Designing a nanobody against ribosomal protein uL29

The surface this nanobody covers is helical, with nonpolar side chains lying among charged and polar ones. It belongs to large ribosomal subunit protein uL29 from an unclassified member of the Parcubacteria group.

Target sequence: MKQKKVRERTDDDLRDLFIQLKERLRVLRFDLAAGKVKNVREIRSVKKDIARILTEIRSRNKKQEASDK

Starting nanobody: QVQLVETGGGLVQAGGSLRLSCAASGNISSFPILGWYRQAPGKQRELVAAITSFGSAFYADSVQGRFTISRDNAKNAVYLQMNSLTPEDTAVYFCNAVGLGPSLGGEVEDYWGQGTQVTVSS

Predicted structure:
């Protein structure tokens, strides 16, 4: 998922997408440990998507803190 | 490295309430996602609640309306208020912080506490 698409999502969508991807990553890592090594590229891709989401959440928090009274 | 320490667990009767606290050694305001997971004997660890740095909270269906996650940046802590407890809530509860590592490019890092036991008797 490109950073542009991450920035287009609402705060609630980012939260929900993070939860979905974290669960997906947990399943993929469990499968890898069990010797079902079919989706190493998917693990890498999901990790990148999670990092982009966390970056965007942190960026929005900085903007929100600046606007809070 | 971030260390997380849970407190507030214990034995409580069904219908009762508990408040779990998670103290962090690092600044929790830097974590995009903080959460609580639980693990009952013989089961996989499951997400109970999560909160973003901008205050957006998620709850598992089984706890919606009974549990409230909150963060207090001034006290550098995350809380889980648990009301209307049932024996099915019995588990070890883990605090979780998810952030980006300090290295160039930043990798996703999960930090976990040691857990605190919650036991709900009927």

Every structure and outcome here is computed, and none is measured in the laboratory. Residues are numbered sequentially along each chain, without an antibody numbering scheme. Each step mutates the binder and compares it with the reference, the best design so far, which is initially the starting nanobody.

Step 1. What happens with A57Y in CDR2 and V108Q in CDR3?

Prediction: The variant ranks lower, and the reference stays. Binder Ala57 hydrogen-bonds through its backbone to target Arg15, while binder Val108 rests against target Ile50, Ala51 and Leu54. The variant has no reliably modelled pose. Polar glutamine may suit that nonpolar patch poorly, but the bulky tyrosine could also be responsible.

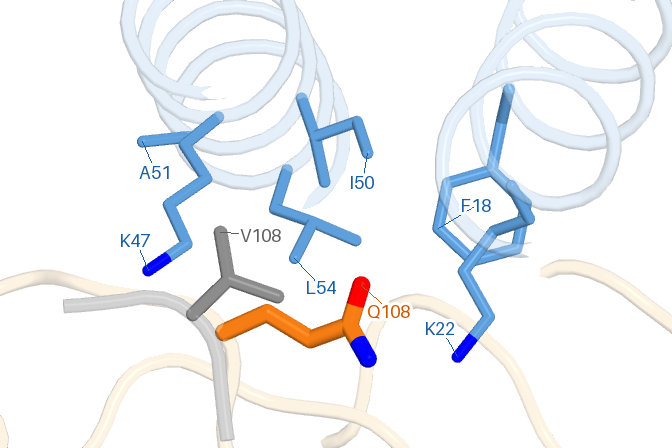
V108Q beside target Ile50, Ala51 and Leu54, with the old side chain gray, the new one orange and target residues blue. Each close-up shows one of several predicted models, with close polar atoms joined by dashes; some don't hold up in repeat predictions, and the text doesn't count them.

Step 2. How does S56R in CDR2 fare?

Prediction: It scores about level with the reference and is not kept. Binder Ser56 hydrogen-bonds to target Asp12 and Arg15. Arginine instead lies along Asp11, Asp12 and Arg15 and forms a salt bridge with Asp12. Elsewhere, binder Tyr37 and Asn96 lose their hydrogen bonds to target Lys22, so gains and losses may cancel.

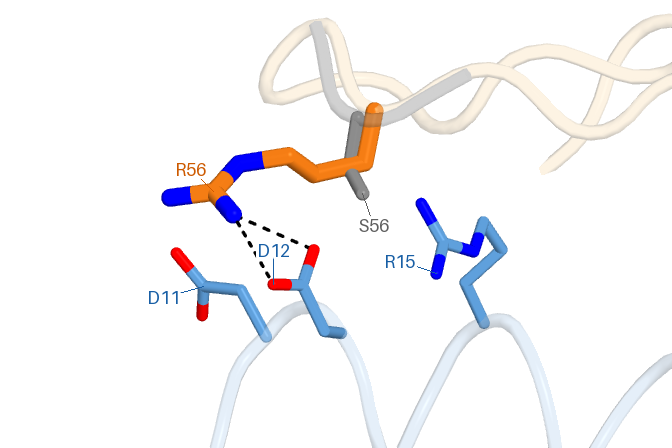
S56R near target Asp11, Asp12 and Arg15.

Step 3. What follows from A57S in CDR2 with L100Y in CDR3?

Prediction: This pair scores below the reference and is dropped. Binder Leu100 sits against target Ala51, Leu54 and Thr55, and Ala57 supplies the backbone bond to target Arg15. Tyrosine may be too large for the leucine's place, although the variant's pose is uncertain and the serine's effect cannot be separated.

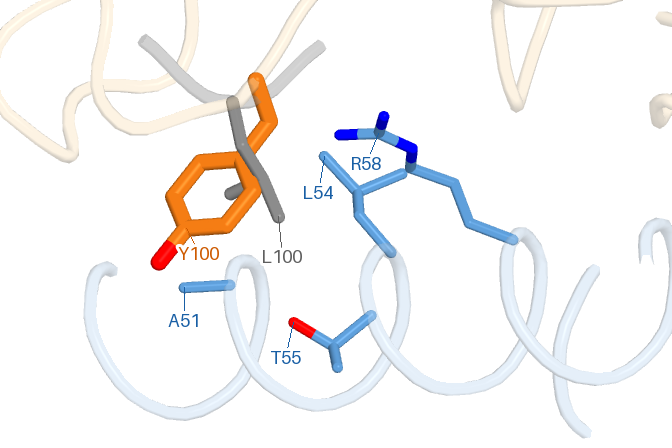
L100Y with target Ala51, Leu54, Thr55 and Arg58.

Step 4. How do P32D in CDR1 and F54L in CDR2 compare with the reference?

Prediction: They rank far higher, and the variant becomes the reference. Binder Pro32 touches target Leu54 and Ile57. Aspartate keeps the Leu54 contact and forms a salt bridge with target Arg58. At binder position 54, leucine retains phenylalanine's contacts with target Asp11 and Ile57 and adds Arg60 and Asn61.

Nearby, binder Ser30 gains a backbone hydrogen bond to target Arg58, and binder Ile33 and Ser56 settle against target Leu54 and Arg15, respectively. Binder Gln44 loses its bond to target Arg26. Charge pairing and a better fit for leucine are both plausible causes, and neither mutation is tested alone.

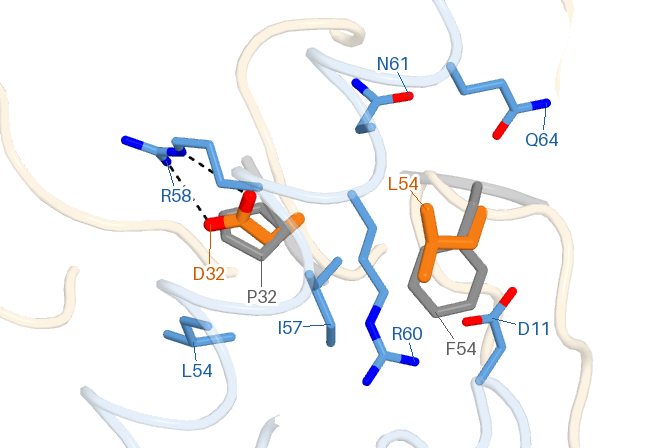
P32D and F54L among target Asp11, Leu54, Ile57, Arg58, Arg60 and Asn61.

Step 5. What is the effect of V108W and D110W in CDR3?

Prediction: The design falls far below the reference and is discarded. Binder Val108 covers target Ile50, Ala51 and Leu54, and binder Asp110 forms a salt bridge with target Lys22. No dependable pose emerges with the tryptophans. They remove the negative charge and add considerable bulk, and either change could be costly.

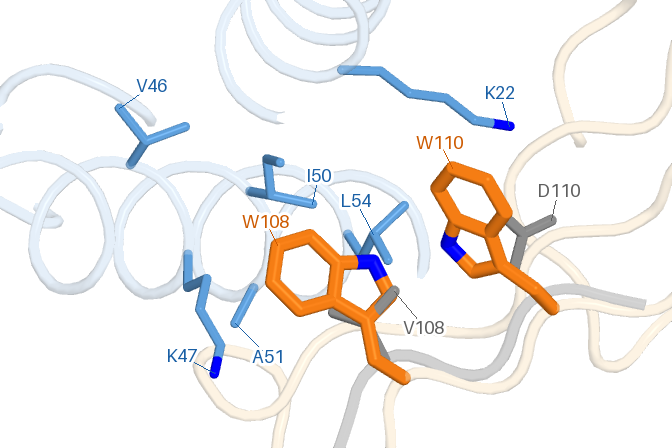
V108W and D110W overlaid on the reference pose, near target Lys22, Ile50, Ala51 and Leu54.

Step 6. Where does F58A in CDR2 rank?

Prediction: It ranks higher and is carried forward. Binder Phe58 contacts target Arg15 and Ile19, whereas alanine reaches only Arg15. Binder Gln44 regains its hydrogen bond to target Arg26, and binder Tyr37 loses its bond to target Lys22. The ring is evidently dispensable in the model. Removing it may let the binder settle differently, but the contacts do not clearly explain the gain.

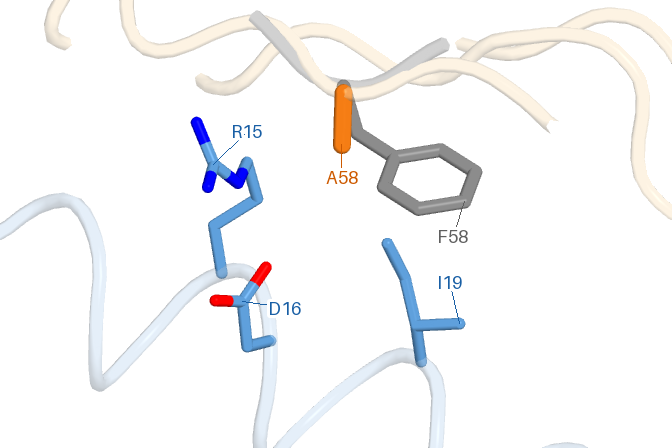
F58A beside target Arg15, Asp16 and Ile19.

Step 7. What does S53Q in CDR2 do?

Prediction: It scores below the reference, so serine stays. Binder Ser53 only grazes target Ile57 and Asn61, while the longer glutamine rests against Asn61 and hydrogen-bonds to it. These contacts do not account for the decline. An added hydrogen bond need not help, since polar groups give up bonds to water to make it.

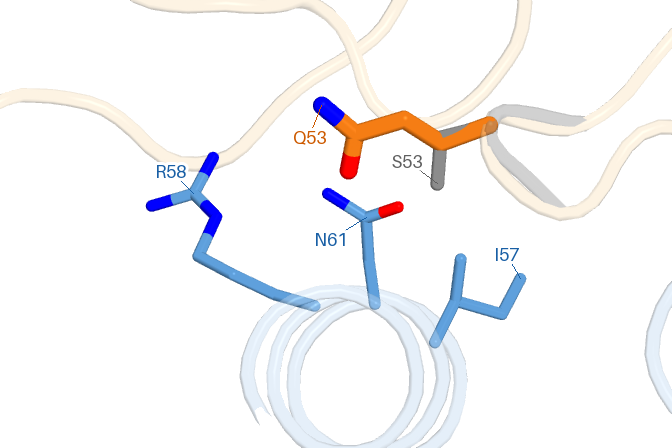
S53Q near target Ile57, Arg58 and Asn61.

Step 8. How does the binder respond to S30R and I33V in CDR1?

Prediction: The pair scores above the reference and replaces it. Binder Arg30 makes the same backbone hydrogen bond to target Arg58 that serine does, with no new side-chain partner. Binder Ile33 touches target Phe18, Leu54 and Ile57; the shorter valine keeps only Phe18, and binder Thr52 now reaches Ile57. Trimming position 33 may help its neighbors fit, though the credit cannot be assigned to either mutation.

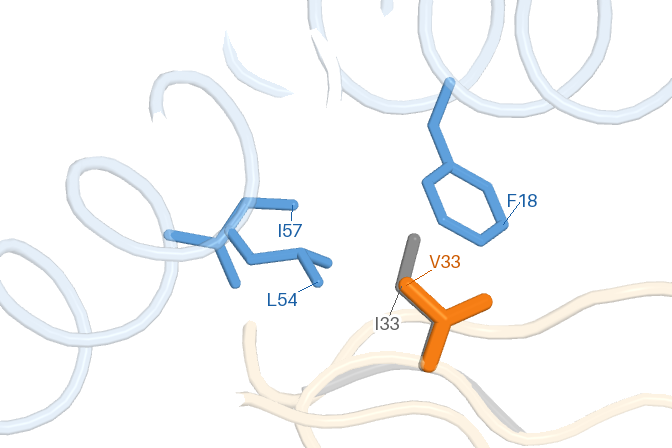
I33V with target Phe18, Leu54 and Ile57.

Step 9. What does S56R do in this background?

Prediction: The ranking is essentially unchanged, and the reference stands. Arginine exchanges binder Ser56's hydrogen bonds to target Asp12 and Arg15 for salt bridges with Asp11 and Asp12. Binder Trp112 also comes to touch target Lys22. As in step 2, charge pairing here brings no net benefit, perhaps because serine already serves this polar patch well.

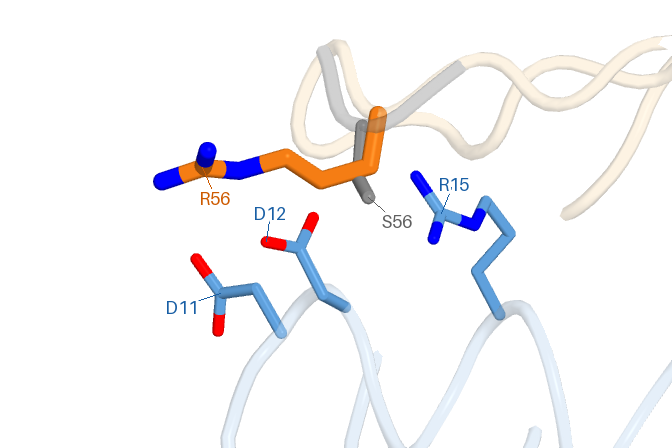
S56R alongside target Asp11, Asp12 and Arg15.

Step 10. What comes of P102R and V108Y in CDR3?

Prediction: The variant ranks far lower and is set aside. Binder Pro102 has no consistent contact with the target, while Val108 meets target Ile50, Ala51 and Leu54. The model cannot place the variant with confidence. Tyrosine might crowd that patch, or losing proline might alter the loop.

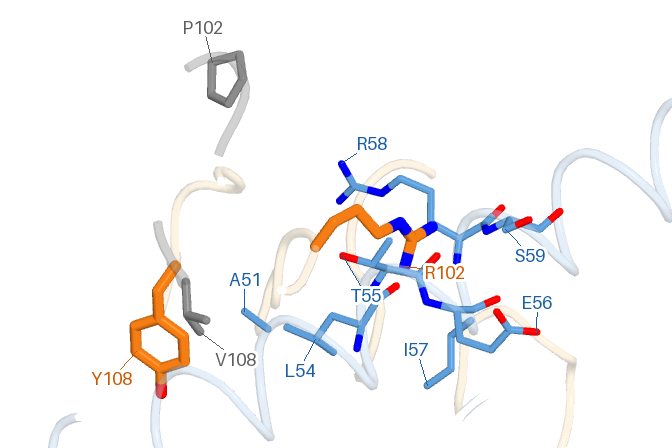
P102R and V108Y overlaid on the reference pose, near target Ala51, Leu54, Thr55 and Arg58.

Step 11. How do V33I in CDR1 and V98F in CDR3 perform?

Prediction: Together they score below the reference, and both valines stay. Each binder valine touches target Phe18. Ile33 adds target Leu54, and Phe98 adds Lys22, Ile50 and Leu54. However, binder Asp32 no longer lies snugly against target Arg58, and binder Thr52 and Ser53 lose touch with target Ile57 and Asn61, respectively. Extra bulk around Phe18 may push the neighboring contacts apart.

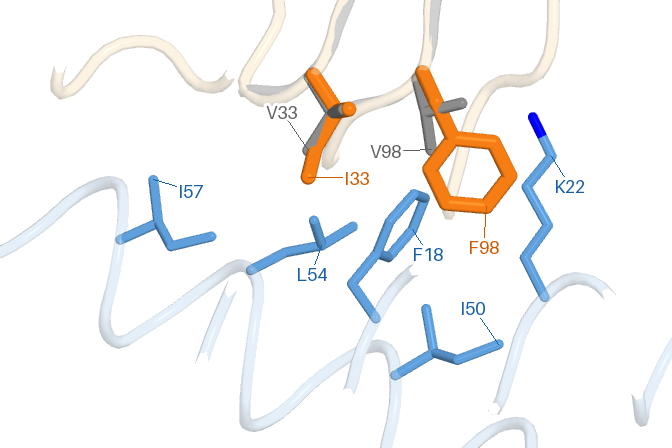
V33I and V98F around target Phe18, Lys22, Ile50 and Leu54.

Step 12. What results from D32G in CDR1 and L54E in CDR2?

Prediction: The result is far below the reference, and neither mutation is kept. Binder Asp32 pairs with target Arg58, and binder Leu54 lies among target Asp11, Ile57, Arg60 and Asn61. The variant lacks a trustworthy pose. Glycine cannot form the salt bridge, and glutamate would put a negative charge near Asp11 and nonpolar Ile57, so both are plausible liabilities.

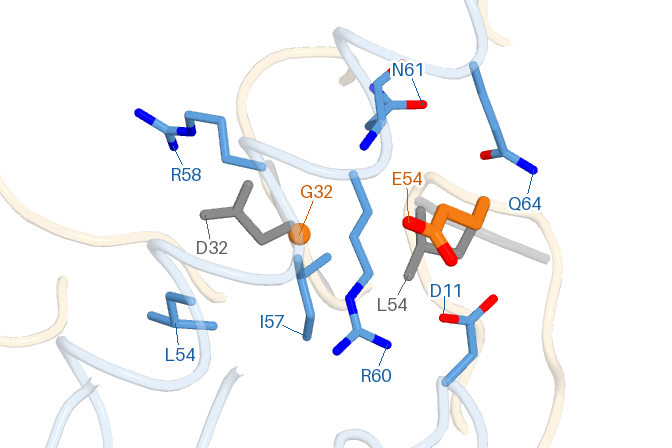
D32G and L54E overlaid on the reference pose, with target Asp11, Ile57, Arg58 and Arg60.

Step 13. Where do D32L in CDR1 and S56N in CDR2 leave the design?

Prediction: They leave it ranked far lower, and the reference holds. Leucine resembles binder Asp32 in shape but has no charge to offer target Arg58. Asparagine could in principle preserve binder Ser56's hydrogen bonds to target Asp12 and Arg15. The lost charge is therefore the likelier cause, though the pose is too uncertain to check.

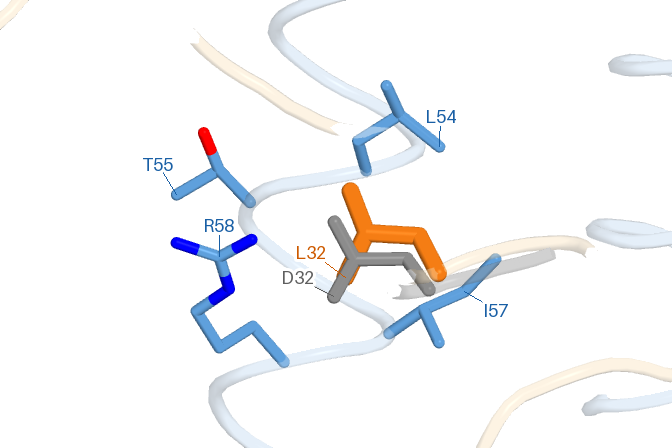
D32L overlaid on the reference pose, beside target Leu54, Ile57 and Arg58.

Step 14. What if D32L is paired with V33I?

Prediction: This variant also scores far below the reference and is dropped, with no reliable pose. It removes binder Asp32's salt bridge to target Arg58 and enlarges the binder residue facing target Phe18. Isoleucine at 33 is compatible with Asp32 in earlier references, so suspicion falls mainly on the leucine.

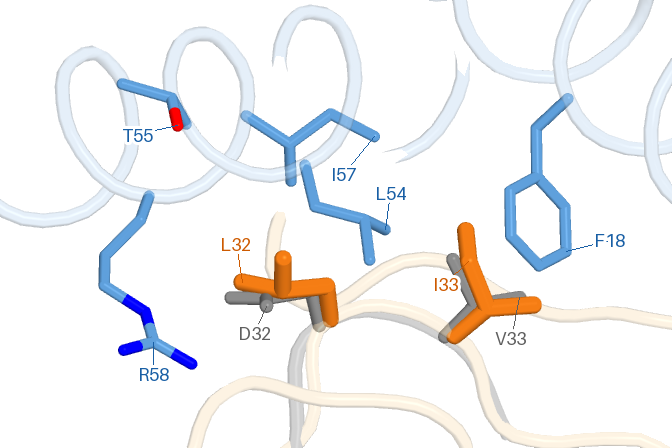
D32L and V33I overlaid on the reference pose, near target Phe18, Leu54 and Arg58.

Step 15. How does P102R fare alone?

Prediction: It ranks far lower, and proline stays. Binder Pro102 has no steady target partner, yet replacing it leaves the pose uncertain, so lost contacts offer no explanation. Proline may hold CDR3 in shape, or arginine may be repelled by nearby target Arg58. This mutation could be enough to explain step 10, which therefore says little about tyrosine at binder position 108.

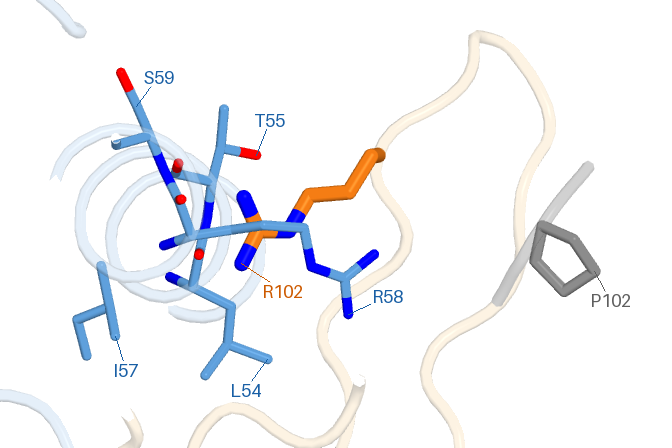
P102R overlaid on the reference pose, near target Thr55, Arg58 and Ser59.

Step 16. What happens with L100K and D110Y in CDR3?

Prediction: The pair scores far below the reference and is not adopted. Binder Leu100 covers target Ala51, Leu54 and Thr55 and hydrogen-bonds through its backbone to Arg58, while binder Asp110 pairs with target Lys22. No convincing pose is found. Lysine would bring charge to a largely nonpolar spot beside an arginine, and tyrosine cannot keep the salt bridge; either could explain the fall.

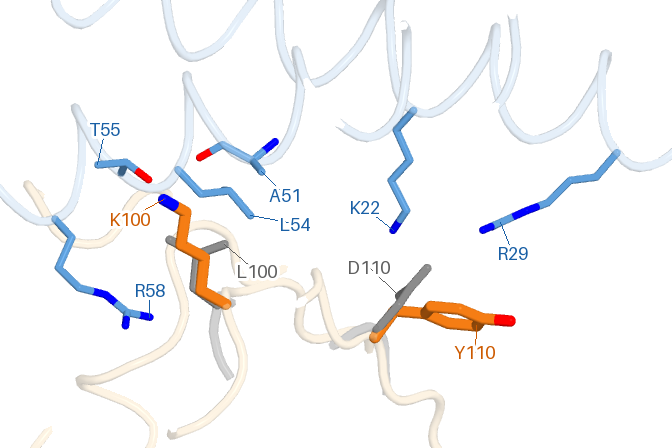
L100K and D110Y overlaid on the reference pose, with target Lys22, Ala51, Leu54 and Arg58.

Step 17. How do V33S in CDR1 and L54F in CDR2 compare?

Prediction: They rank far lower, leaving the reference in place. Binder Ser33 still touches target Phe18, but offers the ring less nonpolar surface than valine. Binder Phe54 keeps target Asp11, Ile57 and Arg60 and loses Asn61. Binder Ser56 loosens against target Arg15, while binder Asp32 gains target Ile57 and binder Val98 gains target Lys22 and Leu54. The added contacts apparently do not compensate for the changes.

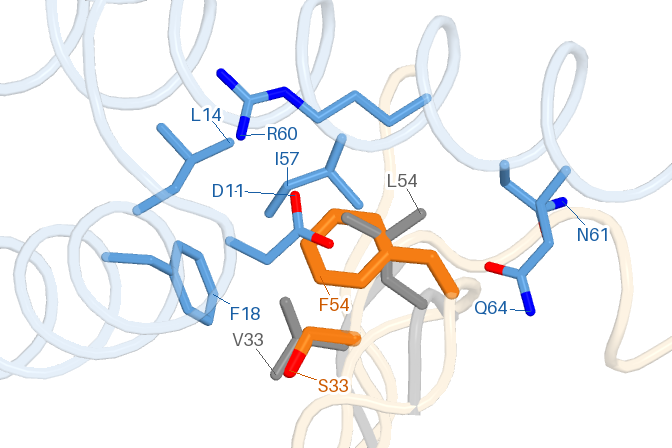
V33S and L54F among target Asp11, Phe18, Ile57, Arg60 and Asn61.

Step 18. What is the outcome of L54F with S56N in CDR2?

Prediction: The variant scores below the reference and is not kept. Binder Phe54 has the same target partners as leucine, binder Asn56 preserves the hydrogen bonds to target Asp12 and Arg15, and binder Val98 gains target Leu54. The contacts leave the decline unexplained. The larger drop in step 17 suggests a cost for serine at binder position 33, though neither step isolates it.

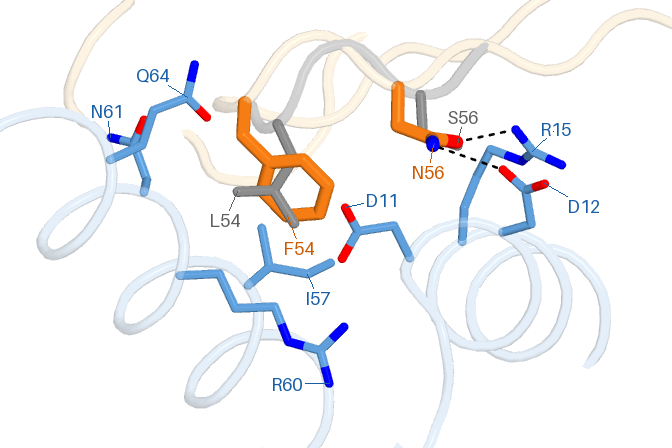
L54F and S56N near target Asp11, Asp12, Arg15, Ile57 and Asn61.

The best design overall is the reference from step 8, carrying S30R, P32D, I33V, F54L and F58A. It ranks far higher than the starting nanobody, and its interface is predicted with confidence.

Final sequence: QVQLVETGGGLVQAGGSLRLSCAASGNISRFDVLGWYRQAPGKQRELVAAITSLGSAAYADSVQGRFTISRDNAKNAVYLQMNSLTPEDTAVYFCNAVGLGPSLGGEVEDYWGQGTQVTVSS

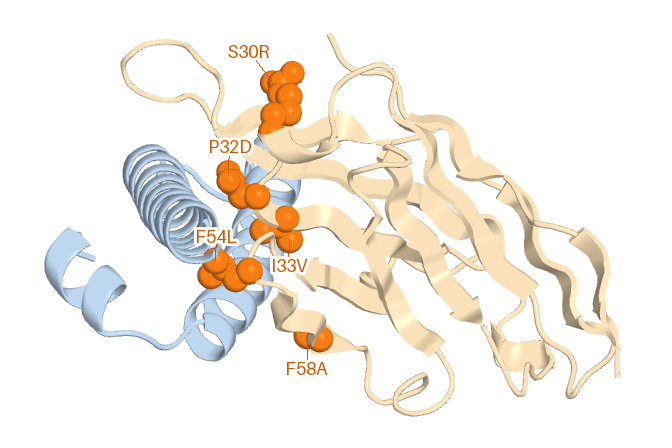
The final complex, with the target pale blue, the binder pale orange and the side chains that differ from the start as orange spheres.

The predictions favor a binder that covers the target's nonpolar residues with modest aliphatic side chains. Binder Val33 and Val98 meet target Phe18, while binder Leu100 and Val108 share target Ala51 and Leu54. Leucine appears preferable to phenylalanine at binder position 54, against target Ile57, and alanine ranks above phenylalanine at binder position 58.

Around this core, the predictions favor acidic partners for the target's basic residues: binder Asp32 for target Arg58 and binder Asp110 for target Lys22. Every variant that gives up either aspartate ranks far lower, although each carries a second mutation. A small polar residue at binder position 56 suffices for target Asp12 and Arg15, and backbone hydrogen bonds from binder positions 30, 57 and 100 engage the target's arginines.

The changes to avoid, as modelled, are arginine for binder Pro102, glutamine for binder Ser53 and, on evidence from paired mutations, bulky rings or polar groups at the positions covering the nonpolar core. On this surface, additional contacts alone do not predict a better design.